# Design review: a minibinder against a Simonsiella muelleri Roadblock/LAMTOR2 protein

The target was a Roadblock/LAMTOR2 domain-containing protein from Simonsiella muelleri.

Target sequence: MSRFPKAIDILSQIQELEGAIIFNFSTKEILGKITREIDLTAVVDILSTTVKHHQNLICELELLDMIEQTLITSNSYYHITYIVPQFDNVAVHAVVSRYTMLPYTIKMLEDAVYSMR

Starting binder: NNDSKSKYKLFVLLEDTEQSVEEIAEKIKEKAKKYGISIKSLKIKGKKKILIKLASKKDLEKLAKVIKKEAIGEANAVDVDDKFRILLLNGGLN

Modelled complex:
């Protein structure tokens, strides 16, 4: 049972979604997930480290800024992470096919993040 | 004086508040003093950002907890590592 059923519902509407995970990157707790072709459970430790390293770079530069979103474009997929600012240490990570309409996928991810209460 | 050598930093980012950044900065100093937390330096970076340097991880954690406790609205954390913590402070401080 997901902690954020509304967010999971919104994420599931992304046709090109291969997998998604809502997690606490400090404790590595999984708060929700969608597994289609890709199960992200086994990589929550790596995802958590990655979020922290990206934020660490910004902190080391003393920009006084928080990551909203990161995008990694690979040959076959977009890997997208959002920090969820209304909760302590929560992020959403999604893997979507490169065939997705990226602006639509980003809008859906933002809607999912804003739905989290 | 080793302000430049302090590696423990709390970044306070302000949202949705009628309190000025200066007012919030003074309240942070007052609350740190009240709870026995030594601030190495506090710098205001524009209208919405405060950089606080602390002597230890313990002081960083204590000050972050104090700010969360005294928040009028929400104070949500991003715990980066031993050295850095971000607080998104909504609504200002009591």
């Amino acid at each position: 049972m997901s902690r954020f059923p509304k967010a999971i519902d919104i994420l599931s509407q992304i046709q090109e979604l291969e997998g998604a995970i809502i997690f606490n990157f400090s404790t590595k707790e999984i708060l929700g997930k969608i597994t289609r072709e890709i199960d992200l459970t086994a990589v929550v430790d790596i995802l958590s480290t990655t979020v922290k390293h990206h934020q660490n770079l910004i902190c080391e530069l003393e920009l006084l800024d928080m990551i909203e979103q990161t995008l990694i474009t690979s040959n076959s997929y977009y890997h997208i992470t959002y920090i969820v600012p209304q909760f302590d240490n929560v992020a959403v990570h999604a893997v979507v096919s490169r065939y997705t309409m990226l602006p639509y996928t980003i809008k859906m991810l933002e809607d999912a993040v804003y739905s989290m209460r | 004086n080793n302000d430049s050598k302090s590696k423990y930093k709390l970044f306070v980012l302000l949202e949705d508040t009628e309190q000025s950044v200066e007012e919030i900065a003074e309240k942070i100093k007052e609350k740190a003093k009240k709870y026995g937390i030594s601030i190495k330096s506090l710098k205001i970076k524009g209208k919405k950002k405060i950089l606080i340097k602390l002597a230890s991880k313990k002081d960083l954690e204590k000050l972050a907890k104090v700010i969360k406790k005294e928040a009028i609205g929400e104070a949500n954390a991003v715990d980066v590592d031993d050295k850095f913590r971000i607080l998104l402070l909504n609504g200002g401080l009591n």

All structures and binding outcomes here were computed, and none was measured experimentally.

## 1. N76G and L88Y

Binder N76, on strand 4, hydrogen-bonded to the backbone of target P85 and touched Q86 and F87. Binder L88, on strand 5, lay against target M66 and P85. The variant was predicted to bind more tightly and became the running best.

G76 only grazed the target's P85–D88 loop, and Y88 retained the P85 contact. Binder L13 shifted from target L64 to M66, and binder E74 reached target Q86. Glycine may have eased the fit, although neither replacement was isolated.

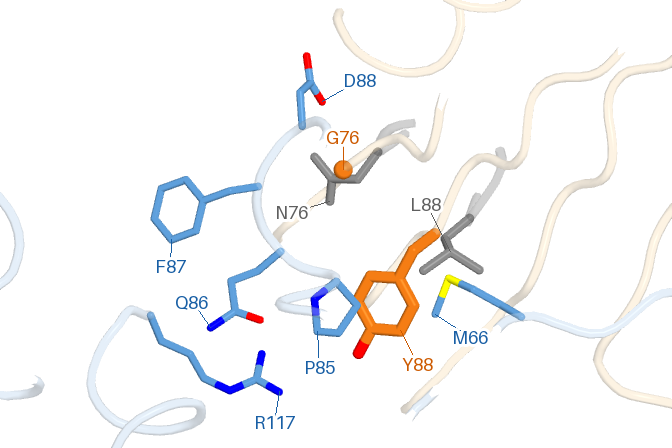
N76G and L88Y near target M66 and P85–D88, with old side chains gray, new ones orange and target residues blue. In every panel, a dashed line is a polar contact in that particular model; some don't hold up in repeat predictions, and the text doesn't count them.

## 2. K68E

Binder K68, on helix 2, formed a salt bridge with target D88. Glutamate was expected to reduce affinity sharply, and no reliable complex emerged. The charge reversal probably turned attraction into repulsion.

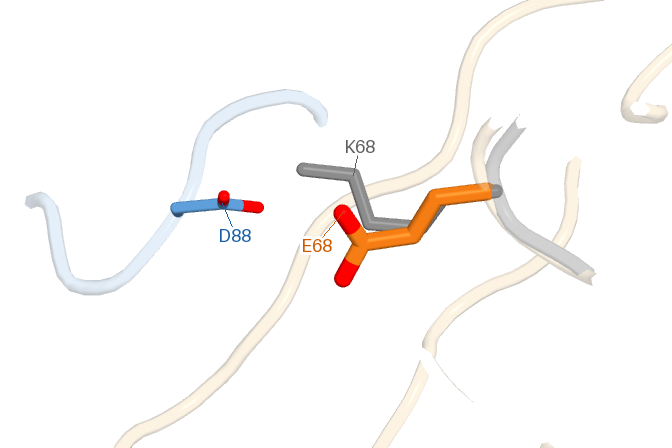
K68E, overlaid on the earlier pose, near target D88.

## 3. F11L, G76N and Y88R

Binder F11, on strand 1, touched target L64 and D65, while binder G76 and Y88 sat by target P85. The variant was predicted to bind more weakly.

L11 kept only target L64, R88 still met target P85, and binder E74 lost target Q86. N76 recovered its original contacts, so regaining a hydrogen bond did not ensure a better design. No single cause could be assigned.

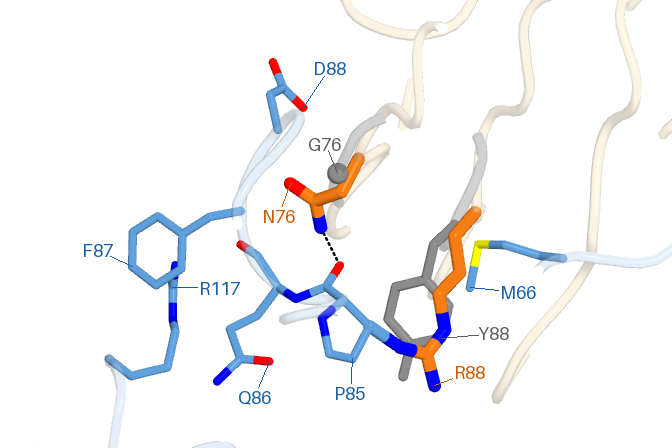
G76N and Y88R near target M66 and P85–D88.

## 4. E74S, V78F and D79V

Along binder strand 4, E74 touched target Q86 and paired with R117, V78 rested against target F25 and M66, and D79 hydrogen-bonded to target N89. The combination was predicted to be severely damaging, leaving the binder's placement uncertain. Lost polar contacts or crowding by phenylalanine could have contributed.

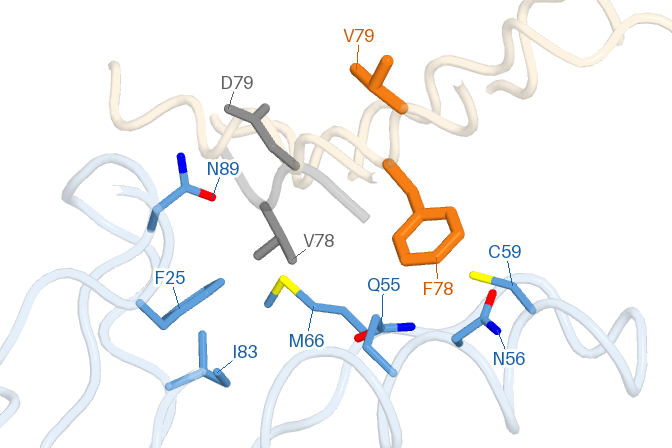
V78F and D79V, overlaid on the earlier pose, near target F25, M66 and N89.

## 5. D79V

Binder D79 engaged target N89 through both backbone and side chain. Valine alone was expected to reduce affinity greatly, and gave no dependable pose. Its side chain cannot hydrogen-bond, a likely cause, and this replacement could have accounted for the previous result.

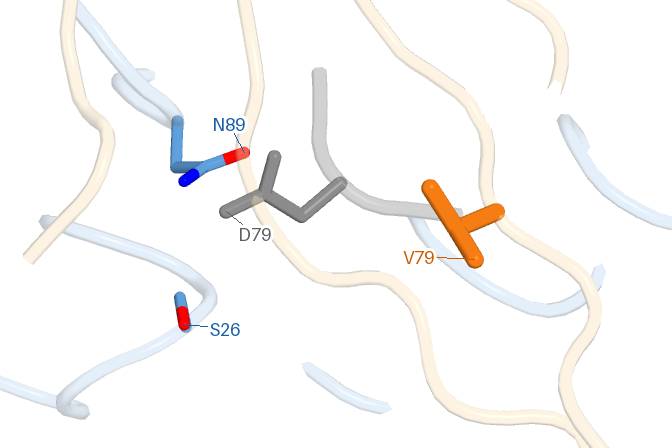
D79V, overlaid on the earlier pose, near target S26 and N89.

## 6. V80A

Binder V80, on strand 4, leaned against Q55 and N56 of a target helix. Weaker binding was predicted with alanine.

A80 reached only Q55, while binder D81 met target N56 and approached the like-charged target E60. Reduced hydrophobic bulk and that repulsion may both have mattered.

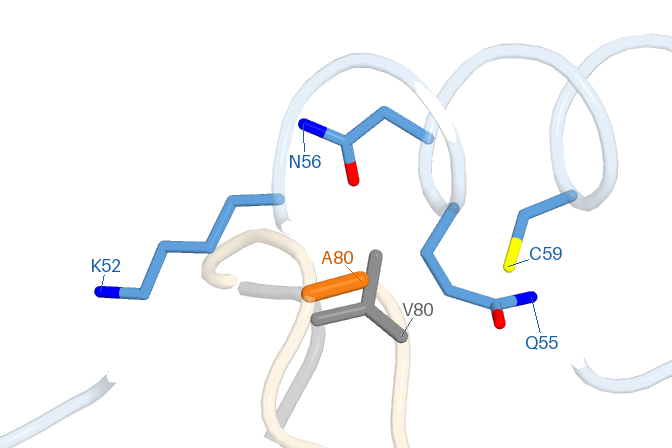
V80A near target Q55, N56 and C59.

## 7. E74S, D79A and Y88I

Binder E74 formed a salt bridge with target R117, D79 hydrogen-bonded to target N89, and Y88 touched target P85. The variant was predicted to bind far more weakly, and its contacts could not be established. Losing D79 again was a plausible cause, though not an isolated one.

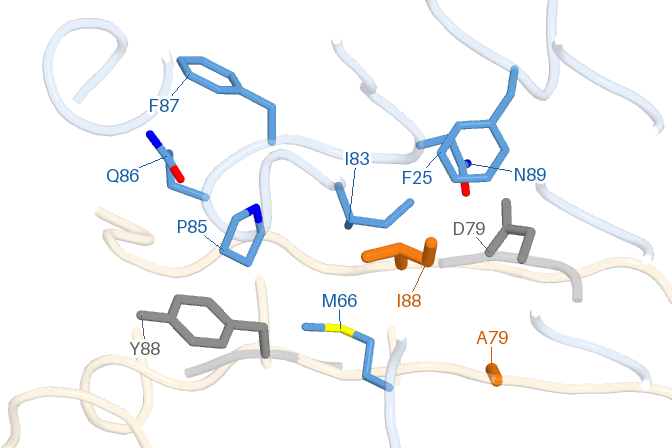
Y88I and D79A, overlaid on the earlier pose, near target M66, P85 and N89.

## 8. K49E, A75S and A77S

Binder K49, on strand 3, hydrogen-bonded to the backbone of target L64. On binder strand 4, A75 skimmed the target's P85–D88 loop, and A77 made backbone hydrogen bonds to target D88 and N89. These replacements were predicted to be highly damaging, with no trustworthy binding mode. Glutamate cannot donate lysine's hydrogen bond, which may have mattered, but the serines could also have contributed.

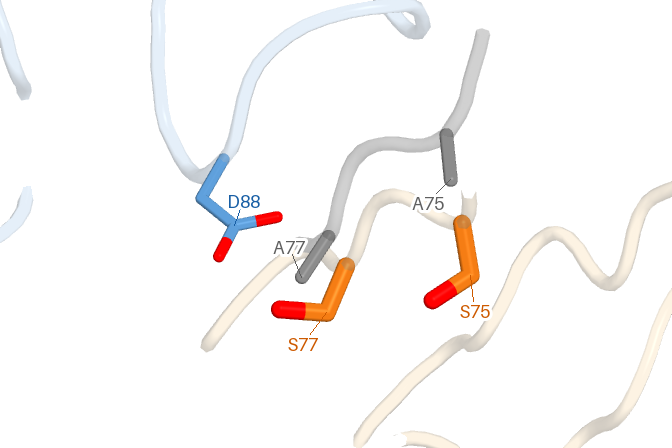
A77S and A75S near target D88.

## 9. A77Y

Binder A77 held target D88 and N89 through its backbone alone. Tyrosine was expected to enhance affinity and entered the running best.

Y77 preserved those bonds and laid its side chain against both residues, probably adding useful buried surface. Binder V80 lost target N56, suggesting that contact was dispensable.

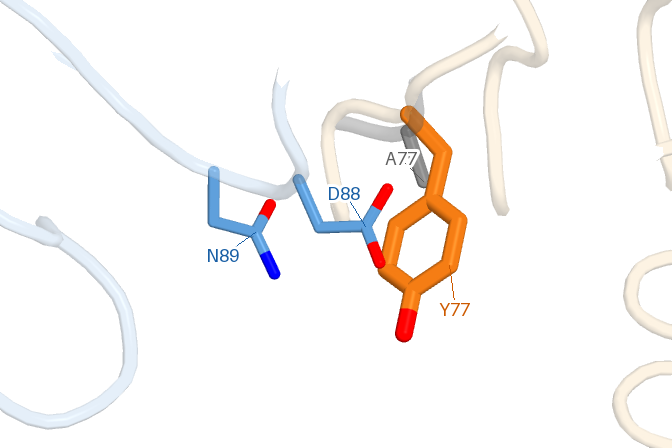
A77Y beside target D88 and N89.

## 10. L89I

Binder L89, on strand 5, had no persistent target contact. Isoleucine was predicted to be tolerated without clear benefit, and the running best kept leucine.

I89 likewise stayed off the target. Binder K49 gained a salt bridge with target D65, V80 regained target N56, and Y88 lost target M66, with little apparent net effect.

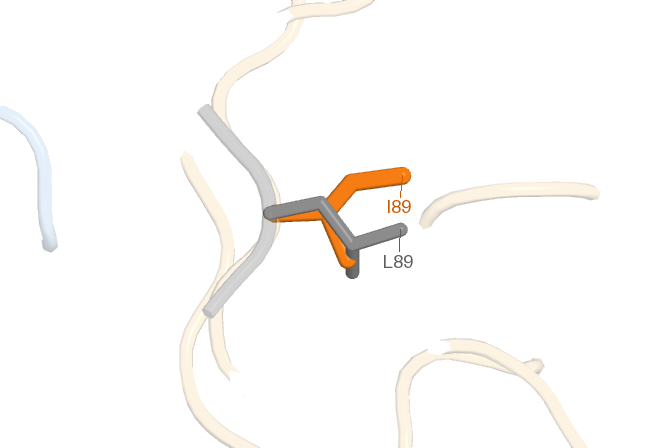
L89I, with no target residue close enough to draw.

## 11. E15T, K62E and F84Y

Binder E15, on strand 1, and K62, on helix 2, made no lasting target contacts. Binder F84, on strand 5, touched target C59. The combination was predicted to be advantageous, and all three replacements were carried forward.

Y84 still met C59, while binder T15 and E62 remained out of contact. The contacts did not explain the gain.

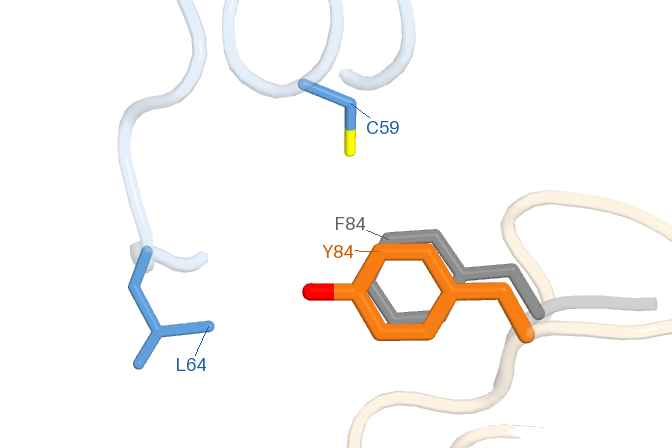
F84Y near target C59 and L64.

## 12. Y77D

Binder Y77 lay against target D88 and N89, by now with a side-chain hydrogen bond to D88 as well. Much weaker binding was predicted with aspartate.

D77 kept the backbone bonds but brought negative charge beside target D88, and binder D79 lost its side-chain hold on target N89. Repulsion and lost aromatic packing were the likely reasons.

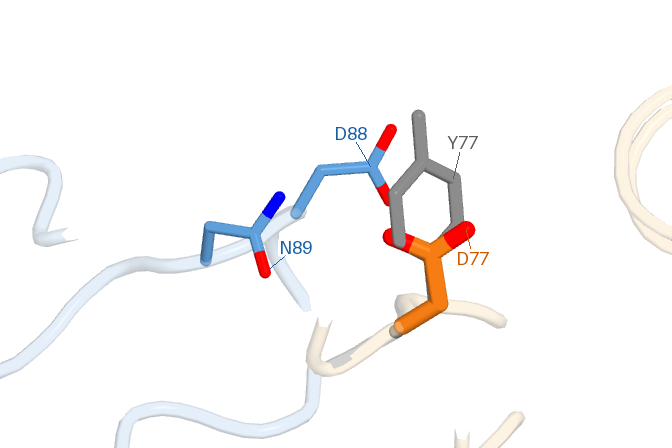
Y77D beside target D88 and N89.

## 13. L51V and V80P

Binder L51, on strand 3, only brushed target L64, and binder V80 now rested on target C59. The pair was expected to reduce affinity substantially.

V51 contacted target L64, and P80 met target Q55 and N56. Proline lacks a backbone NH and may have distorted strand 4, although it was not tested alone.

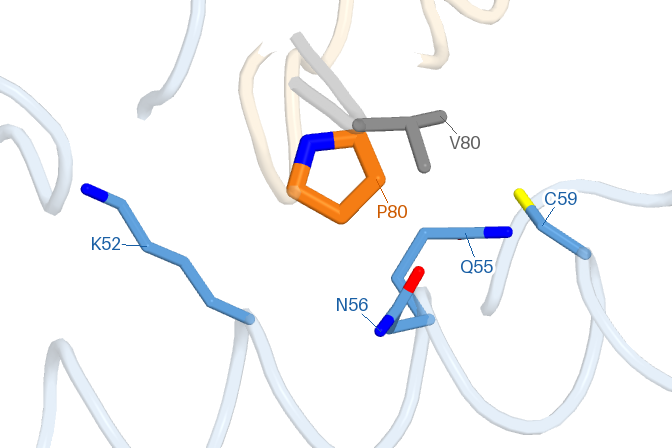
V80P near target Q55, N56 and C59.

## 14. K49Q, K68R and E74R

Binder K49 bonded to the backbone of target L64, while binder K68 and E74 paired with target D88 and R117, respectively. The variant was predicted to bind far more weakly and could not be placed reliably. R74 may have repelled target R117, but the other two replacements could not be excluded as causes.

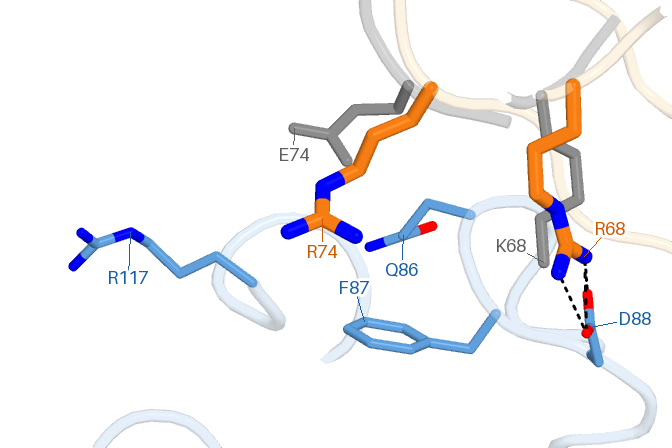
E74R and K68R near target Q86, D88 and R117.

## 15. K49E, E74P and Y77K

Binder K49 contacted target L64, E74 met target Q86 and R117, and Y77 engaged target D88 and N89. Replacing all three was predicted to be very damaging, and the interface was left undefined. A lost hydrogen bond, salt bridge and aromatic ring, plus a proline in the strand, offered several possible explanations.

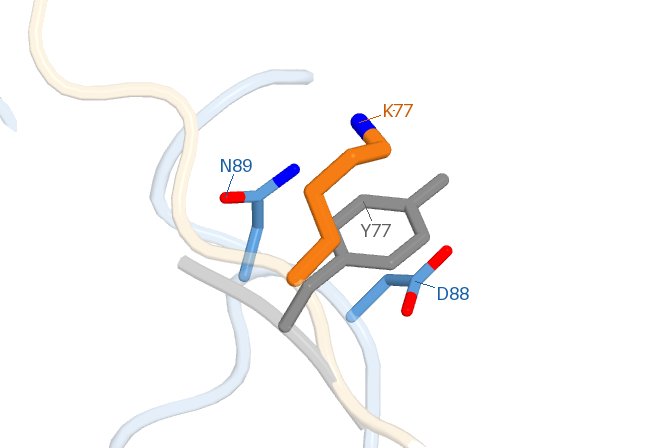
Y77K near target D88 and N89.

## 16. L13A, E74G and A75E

Binder L13, on strand 1, touched target M66, E74 paired with target R117, and A75 lightly met target P85 and Q86. The variant was expected to reduce affinity markedly, and no convincing complex formed. It may have lost both packing and a salt bridge while adding negative charge near target D88.

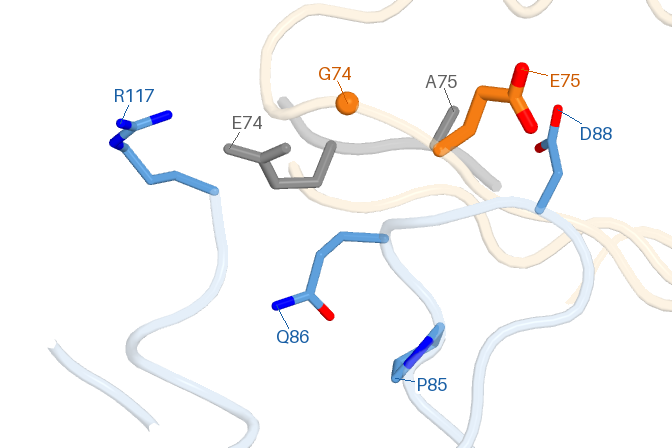
A75E and E74G near target P85, Q86, D88 and R117.

## The final design and what the predictions favored

Variant 11 was best overall, carrying E15T, K62E, N76G, A77Y, F84Y and L88Y. It was predicted to bind far more tightly than the starting binder, with a confidently modelled interface.

Final binder: NNDSKSKYKLFVLLTDTEQSVEEIAEKIKEKAKKYGISIKSLKIKGKKKILIKLASKKDLEELAKVIKKEAIGEAGYVDVDDKYRILYLNGGLN

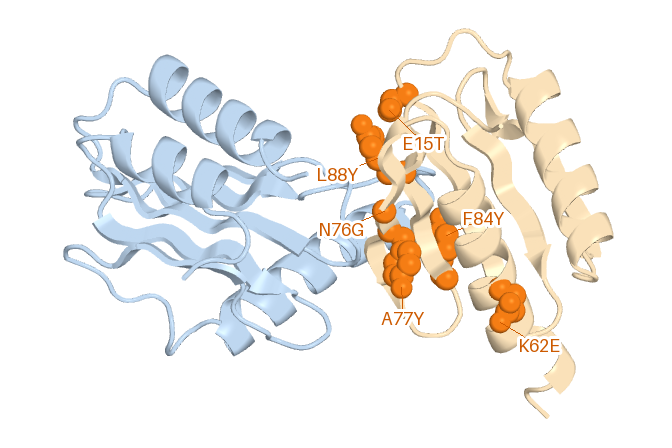
The final complex, with the target pale blue, the binder pale orange and side chains differing from the start as orange spheres.

The predictions favored a binder whose strand 4 made backbone hydrogen bonds along the target's P85–N89 loop. Single replacements gave the clearest support to four binder residues: positive K68 opposite target D88, aromatic Y77 against target D88 and N89, hydrogen-bonding D79 at target N89, and V80, rather than the smaller alanine, against the target helix.

Support for binder G76, Y84 and Y88, acidic E74 opposite target R117, and K49 as a donor to the target L64 backbone came only from combined replacements. Binder F11, L13, V78 and I86 supplied hydrophobic contacts around target F25, L64 and M66, but none was varied alone.

The predictions disfavored acidic side chains facing target D88 and nonpolar substitutes for binder D79. Less certainly, they also disfavored losing binder E74 or putting proline in strand 4.